Substitutions in an antibody Fv directed at the toxin MazF

The starting design was an antibody Fv modelled against strands and loops of MazF, a toxin from Lactobacillaceae. All structures and binding outcomes here were computed, not measured.

Target sequence: MQQDIFSKGSIIKFSFDPTVGHEQAGYRPAVVVSNEDFQRYTTLVRVMPISNRENLFPLHIPLDGRTKTTGSIFTEQMKTIDPIGRHAKYVENCPMDKVDLANEMLAESIE

Starting design: VH: EVQLVESGGGLVQPGGSLKLSCAASGFSFSSYDINWVRQAPGKGLEWVARIYDEVYDYDTYYADSVKDRFTISRDDSKNTAYLQMNNLKTEDTAVYYCARISTTPKDDGEYWGQGTLVTVSS VL: QTVVTQEPSLTVSPGGTVTLTCGSSTGAVTTSNRPNWVQQKPGQAPRGLIGSTNNRVSGTPARFSGSLLGGKAALTLSGVQPEDEAEYYCLLEVNGISVFGGGTKLTVL

Structure prediction before any mutation:
Amino acid sequence: MQQDIFSKGSIIKFSFDPTVGHEQAGYRPAVVVSNEDFQRYTTLVRVMPISNRENLFPLHIPLDGRTKTTGSIFTEQMKTIDPIGRHAKYVENCPMDKVDLANEMLAESIE
Amino acid sequence: EVQLVESGGGLVQPGGSLKLSCAASGFSFSSYDINWVRQAPGKGLEWVARIYDEVYDYDTYYADSVKDRFTISRDDSKNTAYLQMNNLKTEDTAVYYCARISTTPKDDGEYWGQGTLVTVSS
Amino acid sequence: QTVVTQEPSLTVSPGGTVTLTCGSSTGAVTTSNRPNWVQQKPGQAPRGLIGSTNNRVSGTPARFSGSLLGGKAALTLSGVQPEDEAEYYCLLEVNGISVFGGGTKLTVL
């Protein structure tokens, strides 16, 4: 029940607002990319928003027909959130190959 | 047996309104997206609108040709979807089908109704 | 606006093999476009054949197969039967909007 909104690979929906500038805004889906240890120690999750908006970079990973959720994972806009405080709703599971690629892209941006 | 039965078609003048219904049976209606598709006489199929189930917050999508004039909705307690059509134009004349369209690899069911005719004529 | 393009008509002999294609004006067709194929015979409602690129829906004969080919969705009929004479529509999804192609009239001679 609440575990689904914390689980790596879950697609969840919540309001990203308030935001500024080029940040993804509004009530929209996001994929949980953080692992169980992170959420156990912090009670937070790290998420990447999913949007049908324009693709600016190869950092946007398109979802495919394995999900009903459409759009691309915006790996450059990872956010740490409190999913209970944001009233997040579980939607479905993202295929793990997409999640693994998203985390690979994130790691490359930090190295 | 899965069935989708459209109703509410008829003759209406330009600028008028009409509400179509799609009564579903034989499957868990609340777990599936519902689409409206139309076919003008002698023409091909044209997708009109889709409504997602509750898990997806009943999100709706519309073809540009009907956006802001048509509203798709559903009542899961009645296993029924609706298409409210306002400001009808002669080019809206078509047979209107309700469909549960297969969208993911795990969904091997696809079902279409028999259609209801809408005629928009002066 | 997205335009989905299909061959207007094709002819095949009984027992033959034919491939129908479905292209998008927005670029190469992928599984993200959720290609869906429907059959329609004169005076009848559409009948679903293939969803999600290559998934035969319940009741679809095994001679029908879906694929991606050369940046387009493809419907291949192997061992075509006279009753396969029909119009075939492709449906693609782009940014949540679904668009039908113009349909392919398949003649079996």
């Amino acid at each position: 029940m609440q575990q689904d909104i914390f689980s790596k690979g879950s697609i969840i929906k919540f309001s990203f607002d308030p935001t500024v500038g080029h940040e993804q805004a509004g009530y929209r889906p996001a994929v949980v990319v953080s692992n169980e240890d992170f959420q156990r120690y912090t009670t937070l999750v790290r998420v990447m928003p999913i949007s049908n908006r324009e693709n600016l970079f190869p950092l946007h990973i398109p979802l495919d027909g394995r999900t009903k959720t459409t759009g691309s994972i915006f790996t450059e806009q990872m956010k740490t959130i409190d999913p209970i405080g944001r009233h997040a709703k579980y939607v479905e599971n993202c295929p793990m190959d997409k999640v693994d690629l998203a985390n690979e892209m994130l790691a490359e941006s930090i190295e | 047996e899965v069935q989708l039965v459209e109703s509410g078609g008829g003759l209406v003048q330009p600028g008028g309104s009409l509400k179509l219904s799609c009564a579903a049976s034989g499957f868990s209606f609340s777990s599936y997206d519902i689409n409206w598709v139309r076919q003008a006489p002698g023409k091909g199929l044209e997708w009109v609108a889709r409504i997602y189930d509750e898990v997806y917050d009943y999100d709706t999508y519309y073809a540009d040709s009907v956006k802001d004039r048509f509203t798709i909705s559903r009542d899961d307690s009645k296993n029924t979807a609706y298409l409210q059509m306002n400001n009808l134009k002669t080019e809206d004349t078509a047979v209107y089908y309700c469909a549960r369209i297969s969208t993911t690899p795990k969904d091997d069911g696809e079902y279409w109704g028999q259609g209801t005719l809408v005629t928009v004529s002066s | 606006q997205t335009v989905v393009t299909q061959e207007p008509s094709l002819t095949v002999s009984p027992g033959g093999t034919v491939t129908l294609t479905c292209g998008s004006s927005t670029g190469a067709v992928t599984t993200s476009n959720r290609p869906n194929w429907v059959q329609q015979k004169p005076g009848q409602a559409p009948r679903g054949l293939i969803g999600s690129t290559n998934n035969r829906v319940s009741g679809t004969p095994a001679r029908f197969s879906g694929s991606l080919l050369g940046g387009k969705a493809a419907l291949t009929l192997s061992g075509v039967q006279p009753e396969d004479e029909a119009e075939y529509y492709c449906l693609l999804e782009v940014n949540g909007i679904s668009v039908f192609g113009g349909g392919t009239k398949l003649t079996v001679l």

Residues were numbered sequentially along each chain, not by an antibody scheme. Target Lys68 formed salt bridges with heavy-chain Asp33 and Asp53 and lay against heavy-chain Tyr52, Tyr56 and Thr104. Heavy-chain Asp57 paired with target Lys13 and Lys89, while light-chain Thr31, Ser32 and Arg34 hydrogen-bonded to the target backbone between Leu63 and Lys68. Each mutant was compared with its parent, the best design up to that point.

1. Heavy-chain Tyr56→Thr pushed predicted binding sharply downward. In CDR-H2, the tyrosine had rested against target Lys68, Val91 and Glu92 and hydrogen-bonded to Glu92. The mutant could not be placed reliably on the target, probably because threonine was too short to span those residues. The parent was kept.

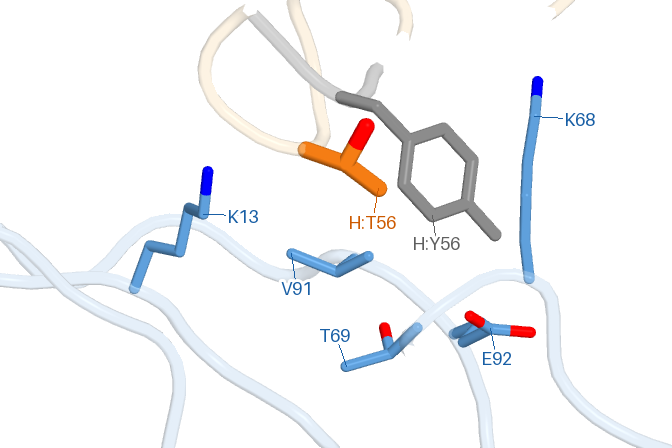
Heavy-chain Tyr56→Thr, with the old side chain in gray, the new one in orange and target Lys13, Lys68, Thr69, Val91 and Glu92 in blue. Each close-up shows one of several predicted models, with close polar atoms joined by dashes; the discussion ignores those that don't recur across predictions.

2. When heavy-chain Asp53→Arg + light-chain Arg34→Lys was introduced, modelled binding was greatly weakened, and the pair was dropped. Asp53 had paired with target Lys68, and Arg34 had hydrogen-bonded to the backbone of target Thr67 and Lys68. No dependable complex emerged. Arginine at 53 may have repelled Lys68, and lysine offered fewer hydrogen-bonding groups at 34, but the effects were not separated.

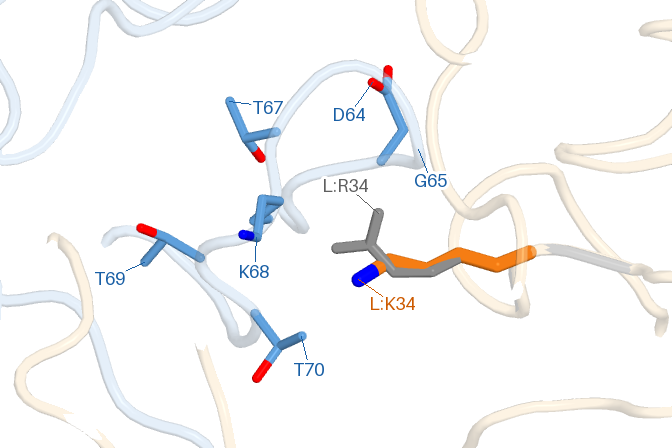
Light-chain Arg34→Lys, overlaid on the parent's pose beside target Asp64, Gly65, Thr67, Lys68 and Thr69.

3. Heavy-chain Thr104→Tyr + light-chain Thr31→Asn was predicted to be a major setback and was not kept. Thr104, in CDR-H3, had flanked target Lys68, and Thr31, in CDR-L1, had shared a backbone hydrogen bond with target Gly65. The mutant's position was uncertain. A bulky ring may have crowded Lys68, although either substitution could have been responsible.

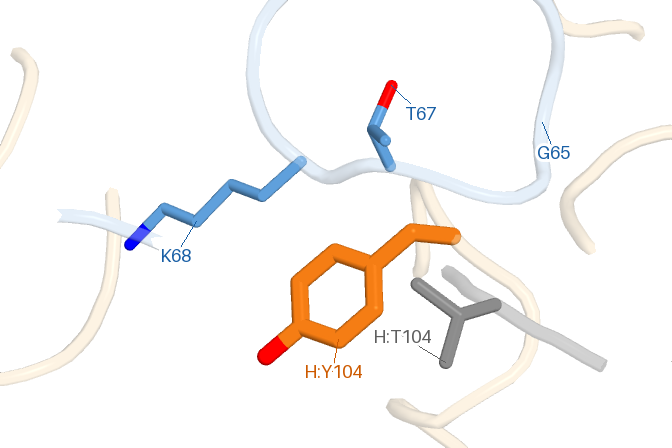
Heavy-chain Thr104→Tyr with target Gly65, Thr67 and Lys68.

4. Computed affinity after heavy-chain Asp57→Gln + light-chain Glu93→Thr was improved, and this mutant became the parent. Gln57 lay against target Lys13 and Tyr27 but lacked the aspartate's salt bridges. In CDR-L3, Glu93 had grazed target Thr70, whereas Thr93 made no consistent contact. Heavy-chain Tyr52 and light-chain Arg34 gained hydrogen bonds to the target backbone at Lys68 and Asp64, respectively, and light-chain Asn95 met target Asn52. Heavy-chain Glu54 lost its backbone bond to target Lys89. The benefit may have come from this wider adjustment.

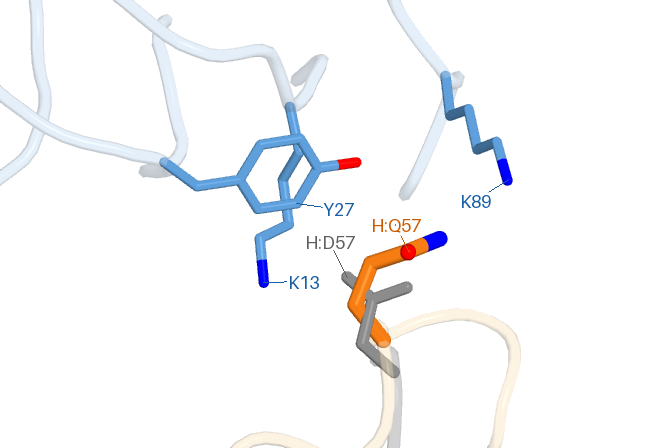
Heavy-chain Asp57→Gln with target Lys13, Tyr27 and Lys89.

5. Heavy-chain Tyr56→Asn drove predicted binding steeply downward and was discarded. The parent's tyrosine had made its three original contacts and a backbone hydrogen bond to target Lys13. Asparagine gave no trustworthy pose, suggesting that a small polar group could not stand in for the ring.

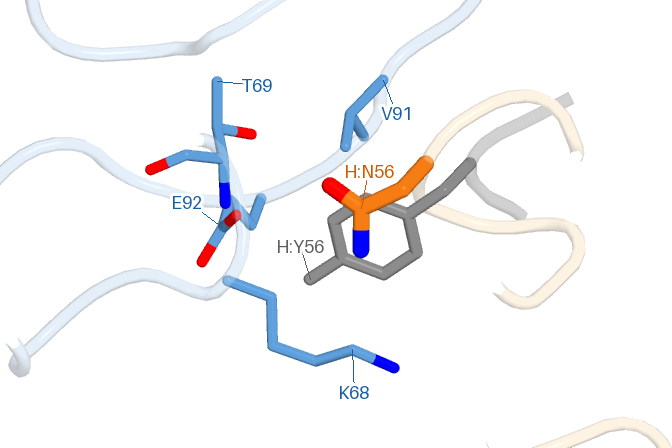
Heavy-chain Tyr56→Asn, overlaid on the parent's pose beside target Lys68, Thr69, Val91 and Glu92.

6. When heavy-chain Tyr56→Trp + Thr104→Glu was introduced, binding was predicted to be much weaker, so the parent stood. Both original residues had bordered target Lys68, and the mutant found no well-defined placement. Tryptophan may have been too large, or glutamate costly to bury even near a lysine.

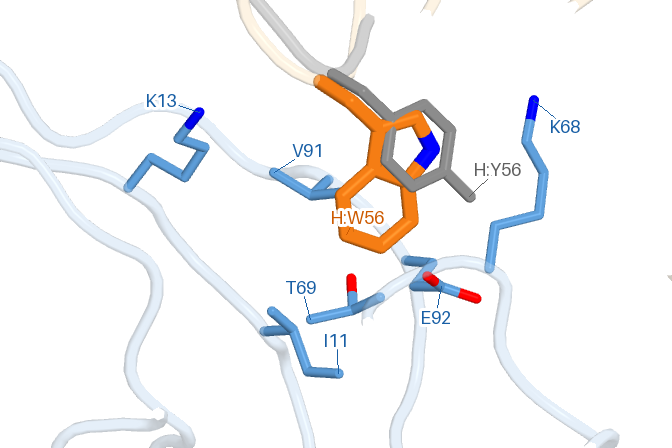
Heavy-chain Tyr56→Trp, overlaid on the parent's pose beside target Ile11, Lys13, Lys68, Val91 and Glu92.

7. Heavy-chain Pro105→Ile was a predicted improvement and was carried forward. The CDR-H3 proline had only brushed target Gly65. Isoleucine packed against target Gly65 and Arg66 and formed a backbone-to-backbone hydrogen bond with Gly65, while light-chain Thr31 lost its own. Unlike proline, isoleucine has a backbone NH to donate, which together with the added packing plausibly explained the gain.

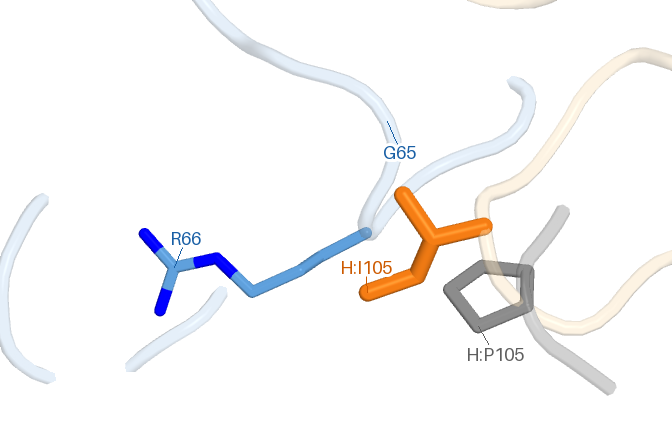
Heavy-chain Pro105→Ile with target Gly65 and Arg66.

8. Expected affinity after heavy-chain Lys106→Arg was greatly reduced, and lysine was retained. This CDR-H3 residue had made no lasting contact, whereas arginine hydrogen-bonded to the backbone of target Arg66. The contacts did not explain the loss.

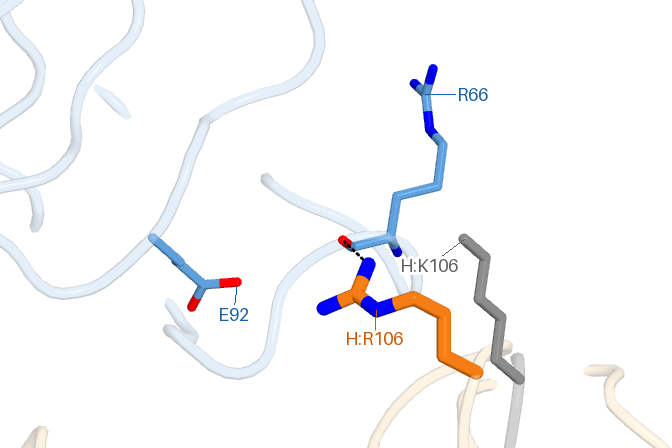
Heavy-chain Lys106→Arg with target Arg66 and Glu92.

9. Heavy-chain Tyr56→Arg + Thr104→Ile sent modelled binding far downward and was set aside. Both substitutions replaced neighbours of target Lys68, and no reliable pose resulted. Arginine could in principle have paired with target Glu92, but it may instead have repelled Lys68. The share due to isoleucine was unknown.

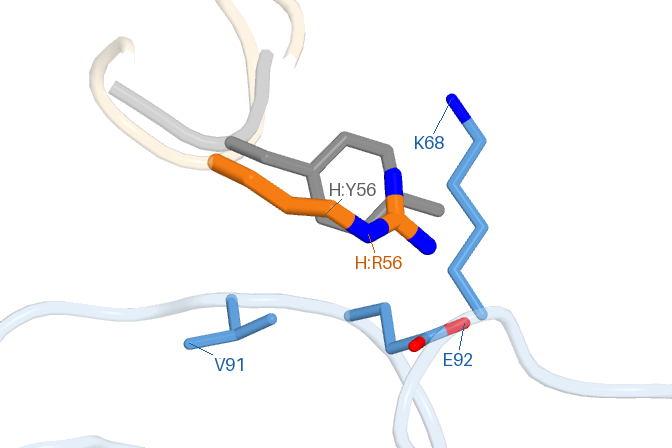
Heavy-chain Tyr56→Arg, overlaid on the parent's pose beside target Lys68, Val91 and Glu92.

10. When light-chain Ala28→Tyr + Asn95→Gln was introduced, predicted binding was weakened, and neither was kept. In CDR-L1, Tyr28 merely reproduced alanine's contacts with target Asn55 and Leu56. In CDR-L3, Gln95 retained hydrogen bonds to target Ser51 and Asn52, but lost the packing against Asn52 and the bond to that residue's backbone. The longer amide may have fitted less closely.

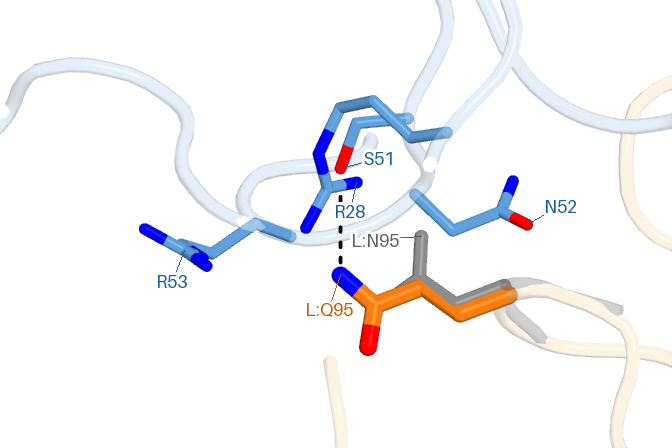
Light-chain Asn95→Gln with target Arg28, Ser51, Asn52 and Arg53.

11. Heavy-chain Asp33→Glu + light-chain Gly96→Leu was computed to be a large setback and was dropped. In CDR-H1, Glu33 lost the aspartate's salt bridge and packing with target Lys68, and heavy-chain Tyr52 also stopped packing there. Gly96 had skimmed target Thr70, whereas leucine lay against target Asn52. New hydrogen bonds from heavy-chain Ser31 to target Lys68 and heavy-chain Gln57 to target Lys13 did not compensate. Disruption around Lys68 was a plausible cause, though neither substitution was tested alone.

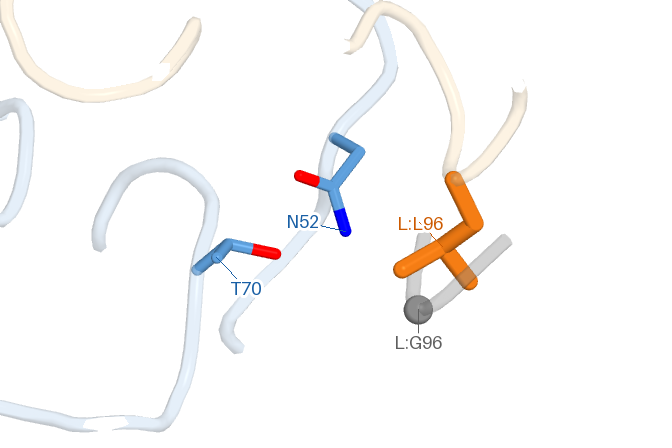
Light-chain Gly96→Leu with target Asn52 and Thr70.

12. Predicted affinity after heavy-chain Tyr52→Phe + Gln57→Asp was improved, making this mutant the parent. Phenylalanine lay against target Lys68 as tyrosine had. Gln57 had by then contacted only target Lys89, whereas the restored aspartate formed salt bridges with target Lys13 and Lys89 and packed against Lys13 and Tyr27. The backbones of heavy-chain Glu54 and Val55 also gained hydrogen bonds to Lys89. A negative charge appeared well suited to the space between two lysines.

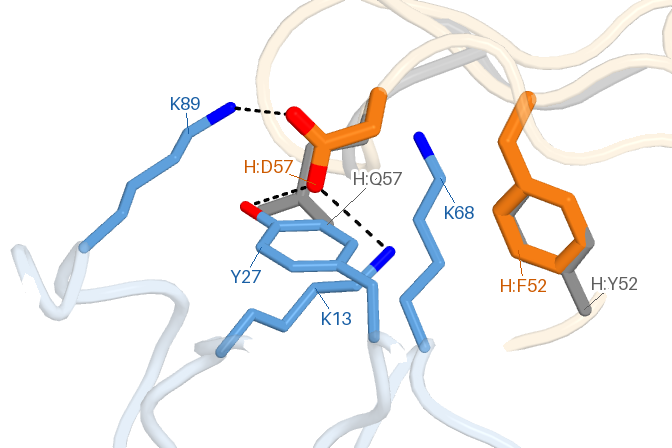
Heavy-chain Tyr52→Phe + Gln57→Asp, with the earlier binder overlaid on the new pose beside target Lys13, Tyr27, Lys68 and Lys89.

13. Heavy-chain Thr103→Leu + light-chain Ser52→Thr moved predicted binding essentially nowhere, and the parent was retained. These CDR-H3 and CDR-L2 positions made only glancing contact with target Gly65 before and after, so the added bulk probably had little to act on.

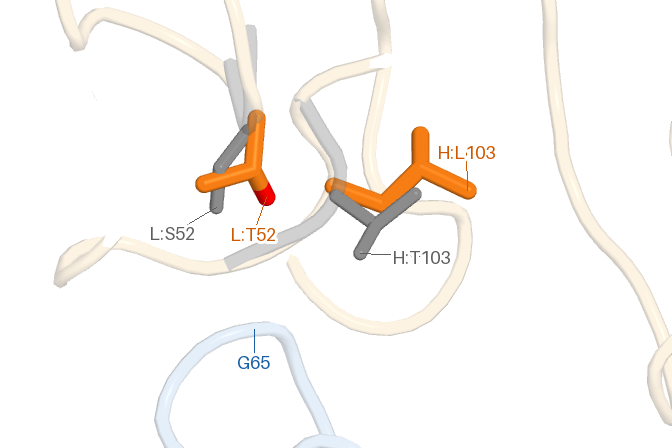
Heavy-chain Thr103→Leu + light-chain Ser52→Thr with target Gly65.

14. When heavy-chain Phe52→Trp + Tyr56→Phe was introduced, modelled binding was weakened, and the pair was not kept. Trp52 still lay against target Lys68. Phe56 packed against target Lys68, Thr69 and Val91 and made a backbone hydrogen bond to target Lys13, but no longer engaged target Glu92. Heavy-chain Glu54 and Val55 lost their bonds to target Lys89, and heavy-chain Asp57 its packing against Lys13. The missing hydroxyl, the larger ring at 52, or both could have been responsible.

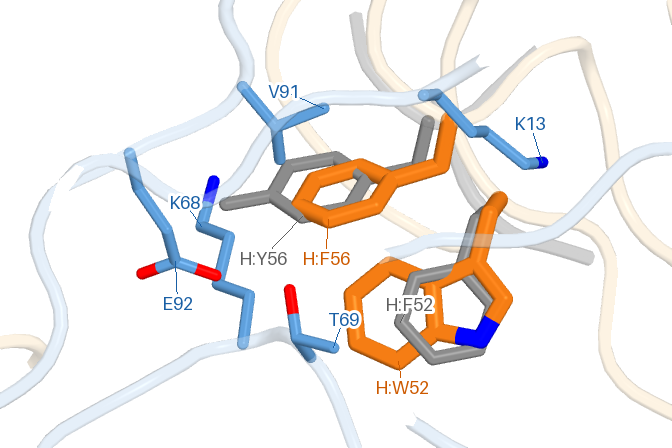
Heavy-chain Phe52→Trp + Tyr56→Phe with target Lys13, Lys68, Thr69, Val91 and Glu92.

15. Heavy-chain Phe52→Tyr was predicted to be a wash, and phenylalanine stayed. Both rings rested against target Lys68, and tyrosine's added hydrogen bond to that residue's backbone brought no evident benefit. This reversal pointed to Asp57 as the source of the gain in mutant 12. Less directly, it suggested that mutant 4 owed its gain to light-chain Glu93→Thr.

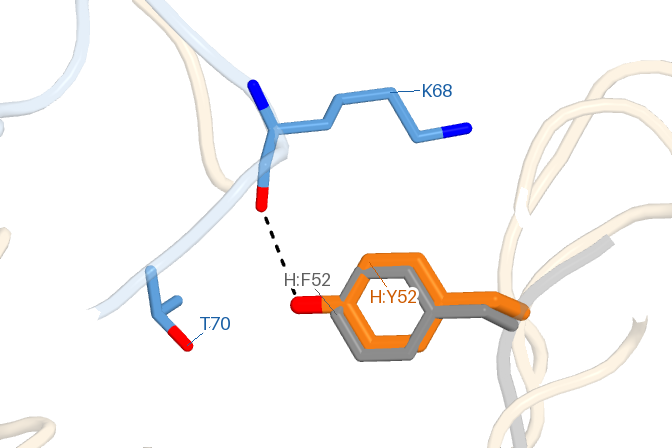
Heavy-chain Phe52→Tyr with target Lys68 and Thr70.

The best design was mutant 12, which differed from the start by heavy-chain Tyr52→Phe + heavy-chain Pro105→Ile + light-chain Glu93→Thr. Its predicted binding was far better than that of the starting design, and its interface was modelled with confidence.

Final design: VH: EVQLVESGGGLVQPGGSLKLSCAASGFSFSSYDINWVRQAPGKGLEWVARIFDEVYDYDTYYADSVKDRFTISRDDSKNTAYLQMNNLKTEDTAVYYCARISTTIKDDGEYWGQGTLVTVSS VL: QTVVTQEPSLTVSPGGTVTLTCGSSTGAVTTSNRPNWVQQKPGQAPRGLIGSTNNRVSGTPARFSGSLLGGKAALTLSGVQPEDEAEYYCLLTVNGISVFGGGTKLTVL

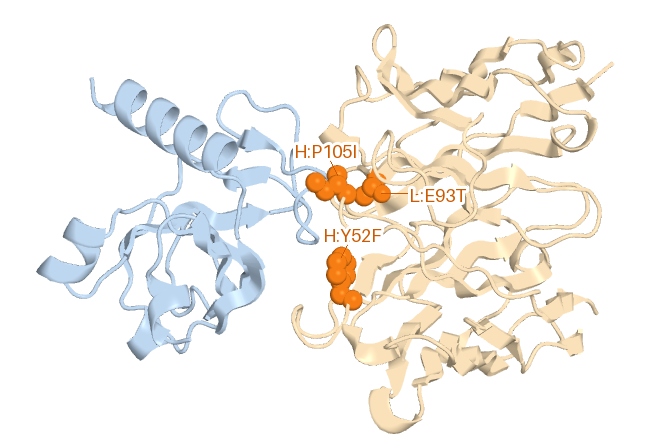
The final complex, with the target in pale blue, the binder in pale orange and side chains that differ from the start as orange spheres.

Overall, the predictions favored a binder that met the target's lysines with short acids and aromatic rings. Around target Lys68, that meant heavy-chain Asp33, Asp53 and Thr104, phenylalanine or tyrosine at 52, and especially Tyr56, which also reached target Val91 and Glu92. Heavy-chain Asp57 paired with target Lys13 and Lys89, with heavy-chain Asp59 adding a salt bridge to Lys13. The target loop from Leu63 to Thr69 was held largely through its backbone, by the main chain of heavy-chain Ile105 and the polar side chains of light-chain Ser32 and Arg34. In light-chain CDR-L3, the favored combination was a neutral Thr93 with compact Asn95 and Gly96, the last two beside target Asn52.

The predictions most clearly disfavored small polar residues at heavy-chain 56 and arginine at heavy-chain 106. Evidence from paired substitutions also argued against other replacements for Tyr56, and against extra bulk or positive charge around target Lys68. An added hydrogen bond alone did not ensure better predicted binding.